Designing a minibinder against a Desulfonatronospira cytoplasmic protein

A tryptophan marked the binding site on this target, a cytoplasmic protein from Desulfonatronospira or possibly one domain of it. It lay on a largely helical surface that mixed hydrophobic and acidic side chains. All structures and binding effects described here were inferred by computation, not observed in experiments.

Target sequence: MGKVTSLPGRNCVYYSFGRCKYEEYLNPGYQSSWQCRVLAFLEKDYDGLISKADAFDLSFDQVEKIWEKRFAGIGSWADLCGSYLPAGSEDDRCACLFGNACVLMMPECTGVCRLYRPRVQKDIES

Starting minibinder, 73 residues: SISEYAKDFRKALANKDFKKVKELIKKYSKKEGLEAIDFFRSELDKVKDDFPKEVAKFYMMLDFYEEYFFKKQ

This is the structural model for those sequences.
Amino acid sequence: MGKVTSLPGRNCVYYSFGRCKYEEYLNPGYQSSWQCRVLAFLEKDYDGLISKADAFDLSFDQVEKIWEKRFAGIGSWADLCGSYLPAGSEDDRCACLFGNACVLMMPECTGVCRLYRPRVQKDIES
Amino acid sequence: SISEYAKDFRKALANKDFKKVKELIKKYSKKEGLEAIDFFRSELDKVKDDFPKEVAKFYMMLDFYEEYFFKKQ
């Protein structure tokens, strides 16, 4: 039953797309280099808008309208990130997101390890 | 946790160090999520009449993090 090599880690709660999200689970946002590039772009662009709004004394309503127009022109997540995978949900967010981090930037899973925690189906019946 | 940044945030507000306030909002809104965002709003509420333009800017930042990092319509 045991193998010379580690068993596949695909059923681990920390597994996603060949990667291990354990460190991000414990310490969200501590690894800034793991931030999703699309979210980082949006943050930088919005921060720039806020800085200009401050410099030109723009109102809240003016900022909101400028951002709405700018955001509509940014394009899809796929245009901003070559690694984008649709989540199959109703929104545009990438399947590789864990919080605001990209799992593709996280360490590779090498199989079952000391941190292995198998997934269980969590059904909530009302 | 709130205790990790609460003293620094209150100190920055008391000192009118709005650069530091912005830095703390950016860092801890992303790391601690809605709990930090709610804390920052409550602290900004206490000083909104004293610094209305600065507080409005920080509310807009907090709304952005809530909308795009933690909620989706």
């Amino acid at each position: 039953m045991g193998k010379v090599t580690s068993l596949p880690g695909r059923n681990c709660v920390y597994y996603s797309f060949g990667r291990c999200k354990y460190e991000e689970y414990l310490n969200p946002g501590y690894q800034s280099s793991w931030q999703c590039r699309v979210l980082a772009f949006l943050e930088k662009d919005y921060d720039g808008l806020i800085s200009k709004a401050d410099a030109f004394d723009l109102s809240f309503d003016q900022v909101e309208k400028i951002w709405e127009k700018r955001f509509a022109g940014i394009g899809s997540w796929a245009d901003l990130c070559g690694s984008y995978l649709p989540a199959g949900s109703e929104d545009d967010r990438c399947a590789c997101l864990f919080g605001n981090a990209c799992v593709l930037m996280m360490p590779e899973c090498t199989g079952v390890c000391r941190l292995y925690r198998p997934r269980v189906q969590k059904d909530i019946e009302s | 946790s709130i205790s990790e940044y609460a003293k620094d945030f209150r100190k920055a507000l008391a000192n009118k160090d709005f650069k530091k306030v912005k830095e703390l909002i950016k860092k801890y809104s992303k790391k601690e999520g809605l709990e930090a965002i709610d804390f920052f709003r409550s602290e900004l509420d206490k000083v909104k009449d004293d610094f209305p333009k600065e507080v409005a800017k920080f509310y807009m930042m907090l709304d952005f993090y809530e909308e795009y990092f933690f909620k989706k319509q």

The binder's second helix presented lysines to target Glu43 and Asp47. Its fourth helix laid Met60, Phe64, Tyr68 and Phe69 across the target's hydrophobic residues, with Tyr68 meeting that tryptophan, Trp67. Each trial made several substitutions in the template, the best design up to that point.

Trial 1. The binder received Lys22 to Arg, Lys31 to Thr and Lys53 to Arg. The three lysines had, respectively, paired with target Asp47, rested on Gly29 and Tyr30, and paired with Asp57. The modelled interaction became stronger, and this design became the template. Both arginines kept their salt bridges. Arg22 added hydrogen bonds to target Ser51 and the Asp47 backbone, while Arg53 bonded to the backbone of target Ala53 and Leu58 and lay against Phe60. Thr31 retained only Gly29. Arginine's extra hydrogen-bond donors plausibly helped, though no substitution was tested alone.

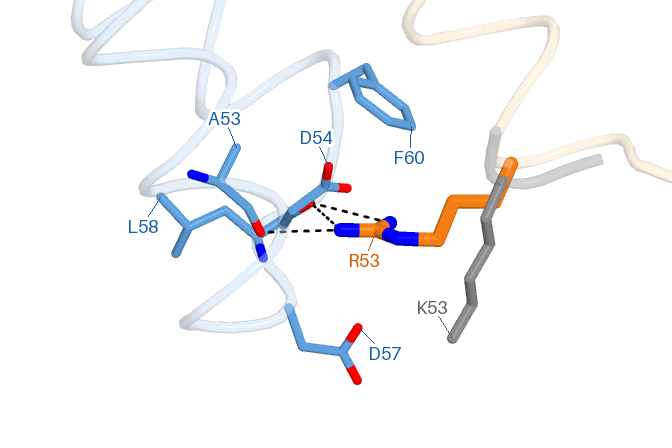
Binder Lys53 to Arg near target Ala53, Asp54, Asp57, Leu58 and Phe60, with the old side chain gray, the new one orange and the target's residues blue. Here and below, any dashes link polar atoms that lie close in one sampled model; some don't hold up in repeat predictions, and the text doesn't count them.

Trial 2. The substitutions were Lys30 to Phe, Met60 to Val and Tyr68 to Leu. Lys30 had paired with target Glu43, Met60 had touched Tyr46, Ile50, Phe60 and Val63, and Tyr68 had met Trp67, Phe71 and Arg93. Predicted binding weakened greatly, and the template stayed. The binder could not be placed reliably. Losing a charge while shortening two large side chains may have removed too much support.

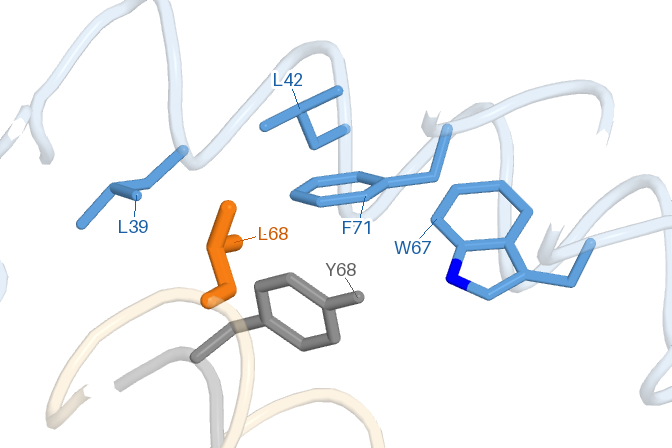
Binder Tyr68 to Leu beside target Leu39, Leu42, Trp67 and Phe71.

Trial 3. Lys11 to Arg and Gln73 to His altered positions without steady target contact, while Met61 to Ile replaced a residue that grazed target Tyr46, Asp47 and Ile50. The modelled interaction strengthened, and all three were carried forward. Only Ile61 made a firm contact, with target Ile50. Its branched hydrocarbon probably suited that nonpolar neighbour, although the other substitutions may have contributed.

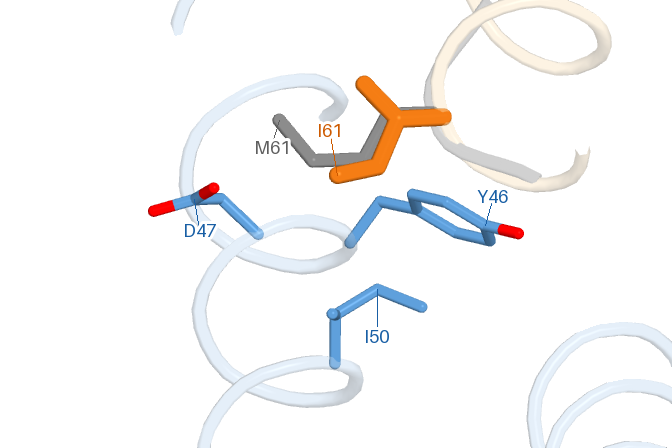
Binder Met61 to Ile beside target Tyr46, Asp47 and Ile50.

Trial 4. This trial combined Lys26 to Arg, Ala56 to Asn, Tyr68 to Phe and Phe69 to Leu. Lys26 had paired with target Asp47, Ala56 had touched Phe60, Tyr68 had hydrogen-bonded to Trp67, and Phe69 had covered Leu39, Glu43 and Asn100. The modelled interaction was much weaker, so none was kept. Arg26 preserved the salt bridge, but Asn56 and the binder's Lys57 both lost target Phe60. Phe68, lacking a hydroxyl, lost the Trp67 hydrogen bond along with its Phe71 contact, and Leu69 reached only Leu39. These losses probably added up.

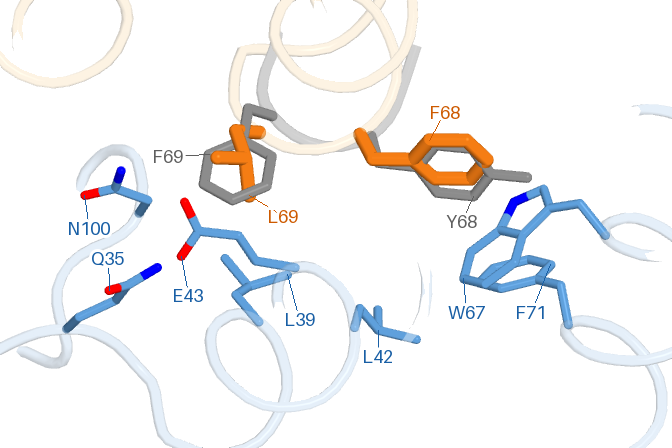
Binder Tyr68 to Phe and Phe69 to Leu near target Leu39, Glu43, Trp67, Phe71 and Asn100.

Trial 5. Next came Arg22 to Tyr, Lys57 to Asn, Phe69 to Arg and Lys71 to Arg. Arg22 and Lys57 had formed salt bridges with target Asp47 and Asp54, Phe69 had rested on Leu39, and Lys71 on Asp91. A large fall in predicted binding left the template unchanged. No dependable arrangement emerged, perhaps because two charged partners vanished while a charge was introduced beside a target leucine.

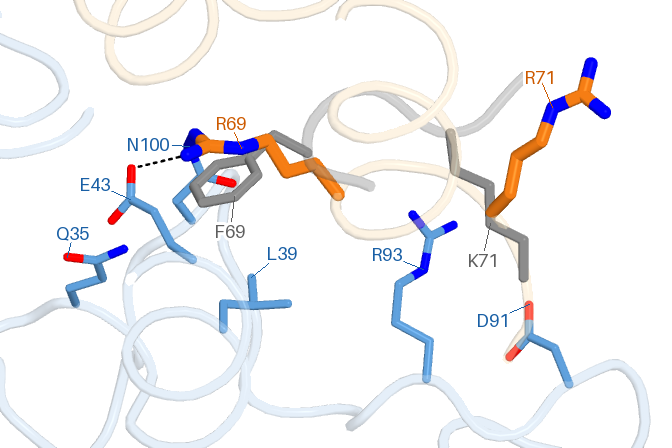
Binder Phe69 to Arg and Lys71 to Arg near target Leu39, Glu43, Asp91 and Arg93.

Trial 6. The binder took Arg22 to Ile, Thr31 to Ile and Arg53 to Met. Arg22 had held target Asp47 and Ser51, Thr31 had touched Gly29, and Arg53 now engaged Ala53 and Asp54. The modelled interaction weakened sharply, and the variant was dropped. Ile22 made no steady contact, Ile31 merely brushed target Pro28, and Met53 lay on Phe60. Binder Met60 and Ile61 also lost target Ile50. Nonpolar side chains apparently could not replace the arginines' polar bonds.

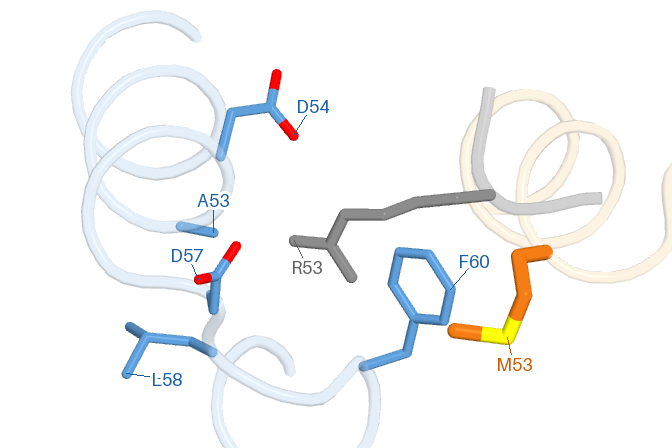
Binder Arg53 to Met near target Ala53, Asp54, Asp57 and Phe60.

Trial 7. Ile2 to Leu, away from the interface, accompanied Arg22 to Lys, Arg53 to Lys and Ile61 to Tyr. The arginines had bridged to target Asp47 and Asp54, and Ile61 had touched Ile50. Predicted binding was essentially unchanged, and the template was retained. The lysines paired with target Asp47 and Asp57 but lacked the arginines' extra hydrogen bonds. Tyr61 spread over target Tyr46, Asp47 and Ile50 and hydrogen-bonded to Asp47, possibly offsetting that loss.

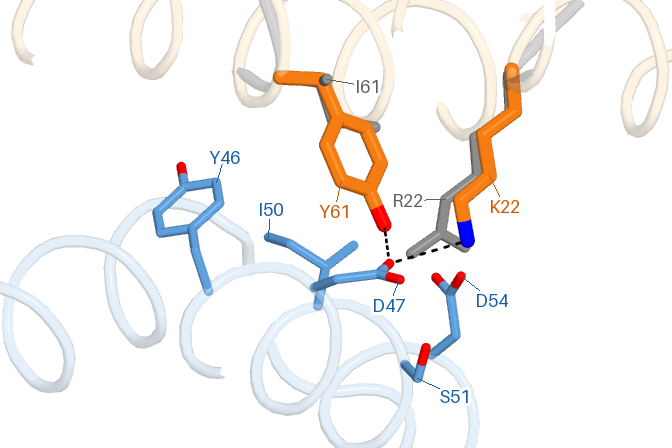
Binder Ile61 to Tyr and Arg22 to Lys near target Tyr46, Asp47, Ile50 and Ser51.

Trial 8. The substitutions were Ala56 to Val, Tyr65 to Leu, Phe69 to Val and Lys71 to Gln. The old residues had touched target Phe60, Glu43, Leu39 and Asp91, respectively, Tyr65 through a hydrogen bond. The modelled interaction became far weaker, and the variant was set aside. Its position on the target was uncertain. Removing two rings around target Glu43, including the one bearing a hydroxyl, was a plausible cause.

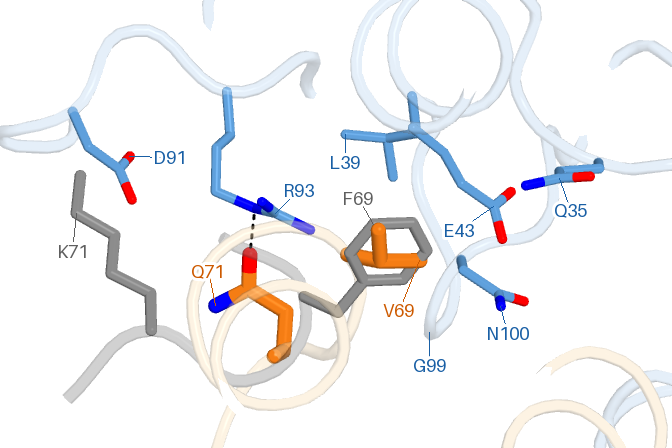
Binder Phe69 to Val and Lys71 to Gln near target Leu39, Glu43, Asp91 and Asn100.

Trial 9. Arg22 to Glu, Lys30 to Arg and Arg53 to His replaced the partners of target Asp47, Glu43 and Asp54. Predicted binding dropped steeply, and the template stood. Arg30 kept the Glu43 salt bridge and made a backbone hydrogen bond with target Asn100. However, Glu22 put negative charge beside Asp47, His53 only skimmed target Phe60, and binder Ile61 lost Ile50. Repulsion and lost salt bridges offered the likeliest explanation.

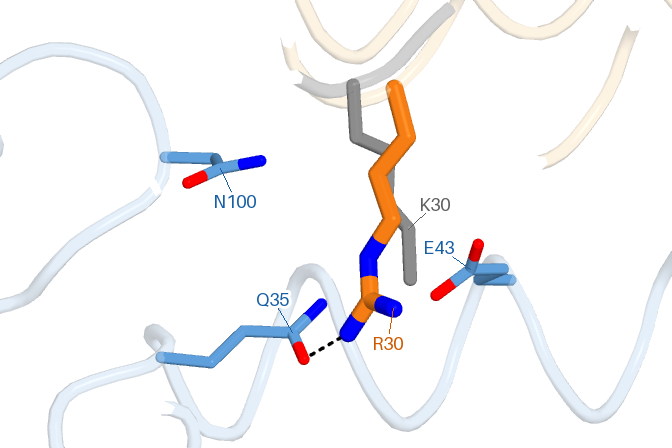
Binder Lys30 to Arg beside target Gln35, Glu43 and Asn100.

Trial 10. This trial made Glu4 to Asp, Arg10 to Lys, Tyr59 to Lys and Phe70 to Tyr. Only Phe70 had approached the target, grazing Asn100. The modelled interaction grew stronger, giving a new template. Tyr70 lightly touched target Arg93 and Asn100, the other three still made no steady contact, and binder Met60 lost target Ile50. These contacts did not explain the gain.

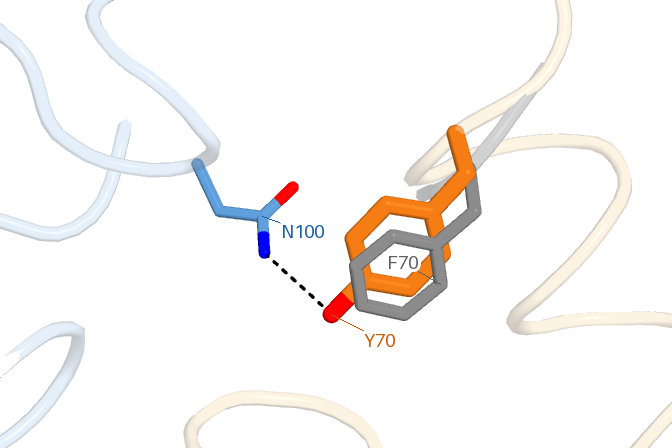
Binder Phe70 to Tyr beside target Asn100.

Trial 11. Arg22 to Leu, Tyr65 to Ile and Lys71 to Arg came together. Arg22 now bridged both target Asp47 and Asp54, Tyr65 bonded to Glu43, and Lys71 brushed Arg93. Much weaker predicted binding ruled out the variant. No reliable complex was obtained. Leucine and isoleucine have no polar side-chain groups, so the target's carboxylates presumably lost their partners.

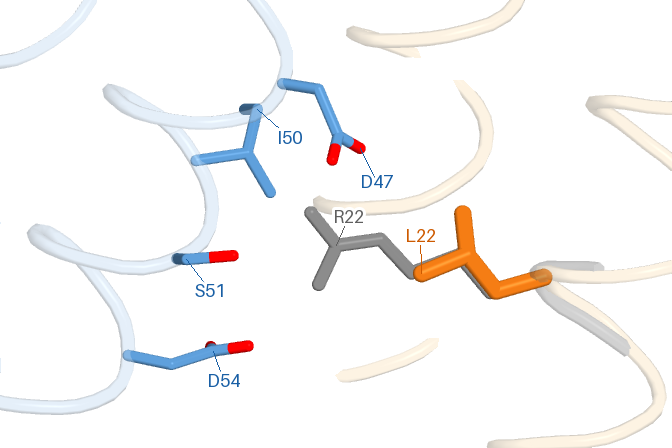
Binder Arg22 to Leu, overlaid on the template's pose, near target Asp47, Ile50, Ser51 and Asp54.

Trial 12. The binder received Thr31 to Asp, Lys57 to Gly, Met60 to Trp and Lys72 to Asn. Thr31 had touched target Gly29, Lys57 had paired with Asp54, Met60 had fitted against Phe60 and Val63, and Lys72 had grazed Asp91. The modelled interaction weakened greatly, and nothing was carried forward. With no trustworthy placement, the cause remained conjectural. Glycine removed a charge and may have loosened the helix, while tryptophan may have been too bulky.

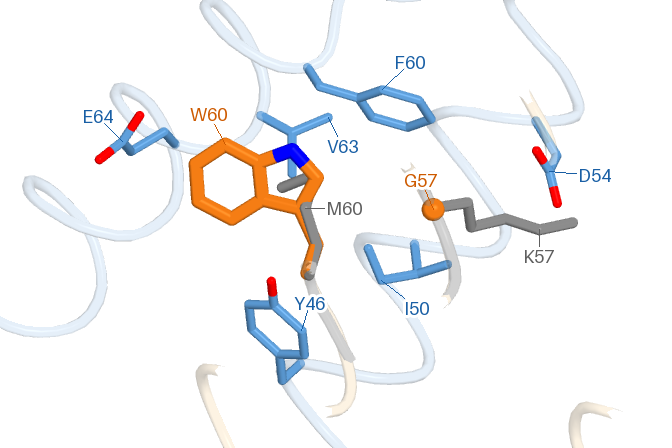
Binder Met60 to Trp and Lys57 to Gly, overlaid on the template's pose, near target Ile50, Asp54, Phe60 and Val63.

Trial 13. The substitutions were Met60 to Arg, Tyr68 to Glu and Phe69 to Val. Met60 had contacted target Phe60 and Val63, Tyr68 had lain against Trp67 and Phe71, and Phe69 against Leu39. Predicted binding was far weaker, so the template remained. The binder found no well-defined position, probably because two charges faced hydrophobic surfaces and valine covered less than the ring had.

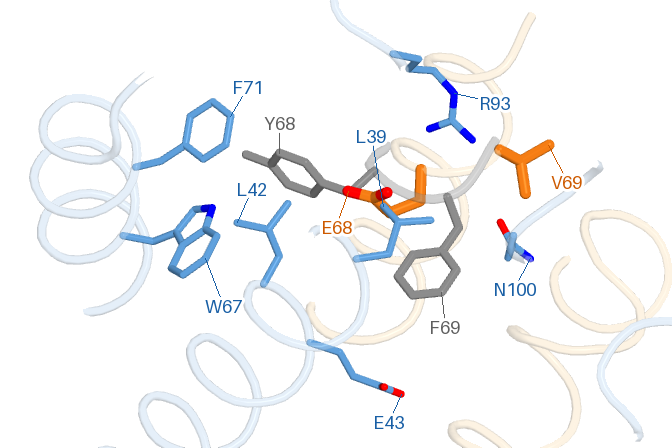
Binder Tyr68 to Glu and Phe69 to Val, overlaid on the template's pose, near target Leu39, Leu42, Trp67 and Phe71.

Trial 14. Arg22 to Ile, Tyr65 to Glu and Tyr70 to Trp were combined. Arg22 had paired with target Asp47 and Asp54, Tyr65 had bonded to Glu43, and Tyr70 had skimmed Arg93 and Asn100. The variant was discarded after a large loss in modelled binding. Its placement was unresolved, but Ile22 could form no salt bridge, and Glu65 would likely have repelled target Glu43.

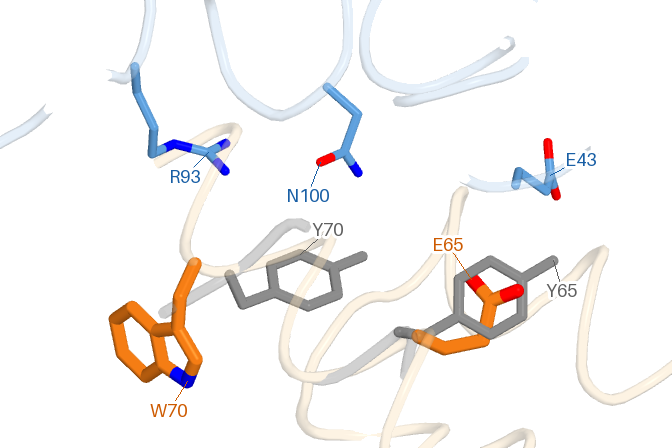
Binder Tyr70 to Trp and Tyr65 to Glu, overlaid on the template's pose, near target Glu43, Arg93 and Asn100.

Trial 15. This trial made Arg22 to Lys, Lys30 to Met, Ala56 to Thr and Tyr68 to Gln. The old residues had engaged target Asp47, Glu43, Phe60 and Trp67, respectively. The modelled interaction fell markedly, and the template was kept. No convincing complex formed. Since Lys22 had been tolerated in trial 7, suspicion fell on the other three, notably the lost charge at 30 and ring at 68.

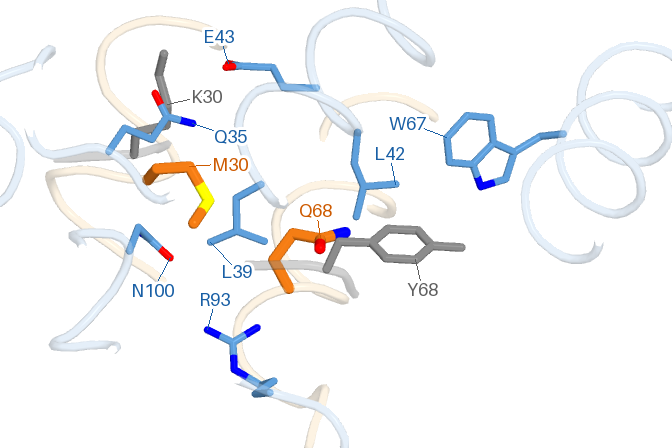
Binder Tyr68 to Gln and Lys30 to Met, overlaid on the template's pose, near target Leu42, Glu43, Trp67 and Asn100.

Trial 16. Arg22 to Phe and Ile61 to Gln joined two reversions, Thr31 to Lys and Lys59 to Tyr. Arg22 had held target Asp47, Ser51 and Asp54, Ile61 had touched Ile50, Thr31 had touched Gly29, and Lys59 had no steady contact. Predicted binding became much weaker, and the variant was rejected. Phe22 rested on target Asp47 and Ile50 without polar bonds, and Gln61 only brushed Tyr46. Lys31 kept Gly29, while binder Lys26 gained a salt bridge to Glu43 but stopped packing against Asp47. The losses at 22 and 61 probably mattered most.

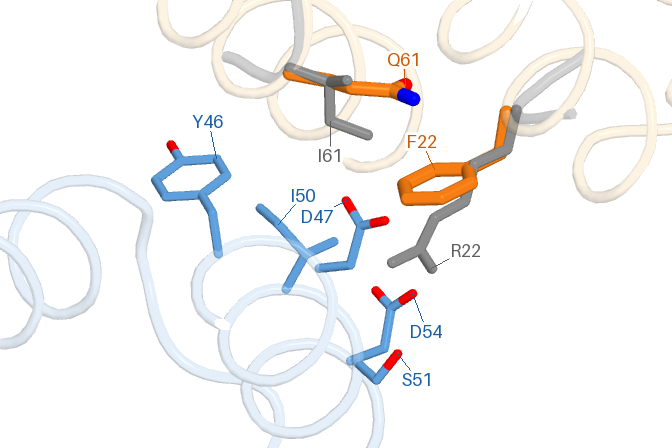
Binder Arg22 to Phe and Ile61 to Gln near target Tyr46, Asp47, Ile50 and Asp54.

Trial 17. The binder took Arg53 to Tyr, Lys57 to Asn, Ile61 to Leu and Lys72 to Asn. Arg53 had met target Leu58 and Phe60, Lys57 had paired with Asp54, Ile61 had touched Ile50, and Lys72 had grazed Asp91. The modelled interaction weakened severely, leaving the template in place. The binding geometry was uncertain, perhaps because three positive charges had been withdrawn from an acidic surface.

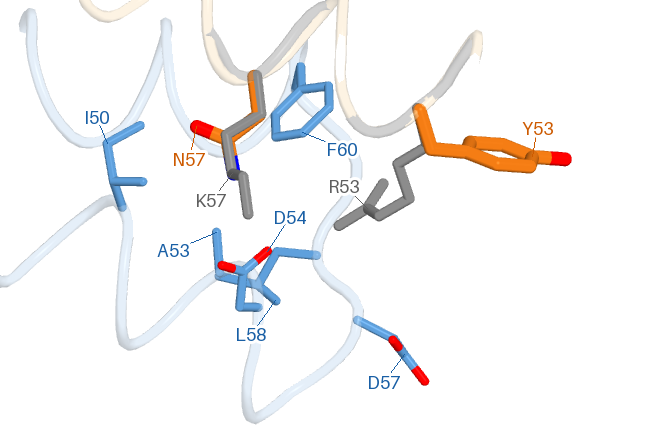
Binder Arg53 to Tyr and Lys57 to Asn, overlaid on the template's pose, near target Asp54, Asp57, Leu58 and Phe60.

Trial 18. The substitutions were Lys26 to Trp, Lys57 to Asn, Ile61 to Leu and Tyr70 to Gln. The lysines had paired with target Asp47 and Asp54, Ile61 had rested on Ile50, and Tyr70 had brushed Arg93 and Asn100. Predicted binding was far weaker, and none was adopted. The binder could not be positioned with any certainty, plausibly because neither replacement for lysine could form a salt bridge.

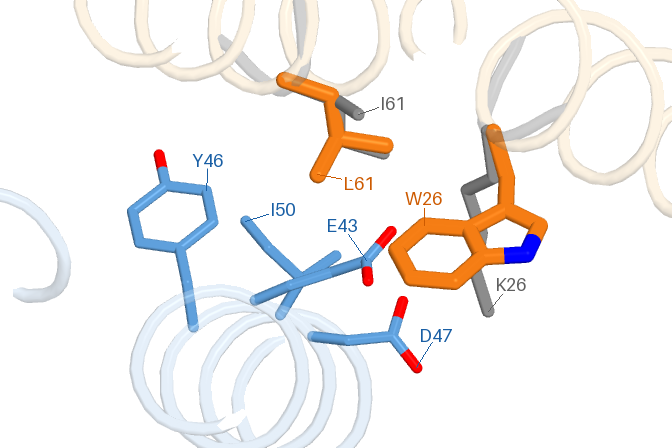
Binder Lys26 to Trp and Ile61 to Leu, overlaid on the template's pose, near target Glu43, Tyr46, Asp47 and Ile50.

The best design came from trial 10 and carried the substitutions of trials 1, 3 and 10. Its modelled interaction was far stronger than the starting design's, and its interface was predicted with confidence.

Final sequence: SISDYAKDFKRALANKDFKKVRELIKKYSKTEGLEAIDFFRSELDKVKDDFPREVAKFKMILDFYEEYFYKKH

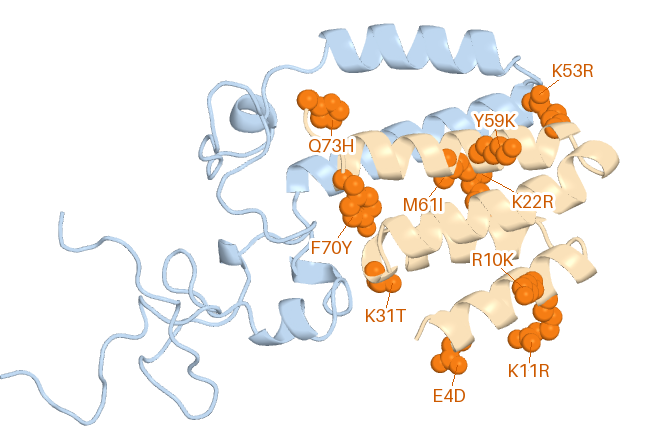
The final complex, with the target pale blue, the binder pale orange and side chains that differ from the start as orange spheres.

The predictions favored long, positively charged binder side chains facing the target's acids: Arg22 and Lys26 at Asp47, Lys30 at Glu43, Lys57 at Asp54, and Arg53 near the Asp57 and Leu58 loop. Lysine served at 22 and 53 when accompanied by Tyr61. They also favored a close-fitting fourth helix, with small Ala56 and flexible Met60 against target Phe60, isoleucine or tyrosine at 61 against Ile50, Phe64 against Leu42 and Tyr46, and Phe69 against Leu39. Tyr65 and Tyr68 supplied both rings and hydrogen bonds to target Glu43 and Trp67. Because substitutions came in groups, each individual preference remained an inference. Overall, the predictions argued against neutralizing or reversing the binder's interface charges, removing its aromatic rings, enlarging Ala56, or placing charge against the target's hydrophobic patch.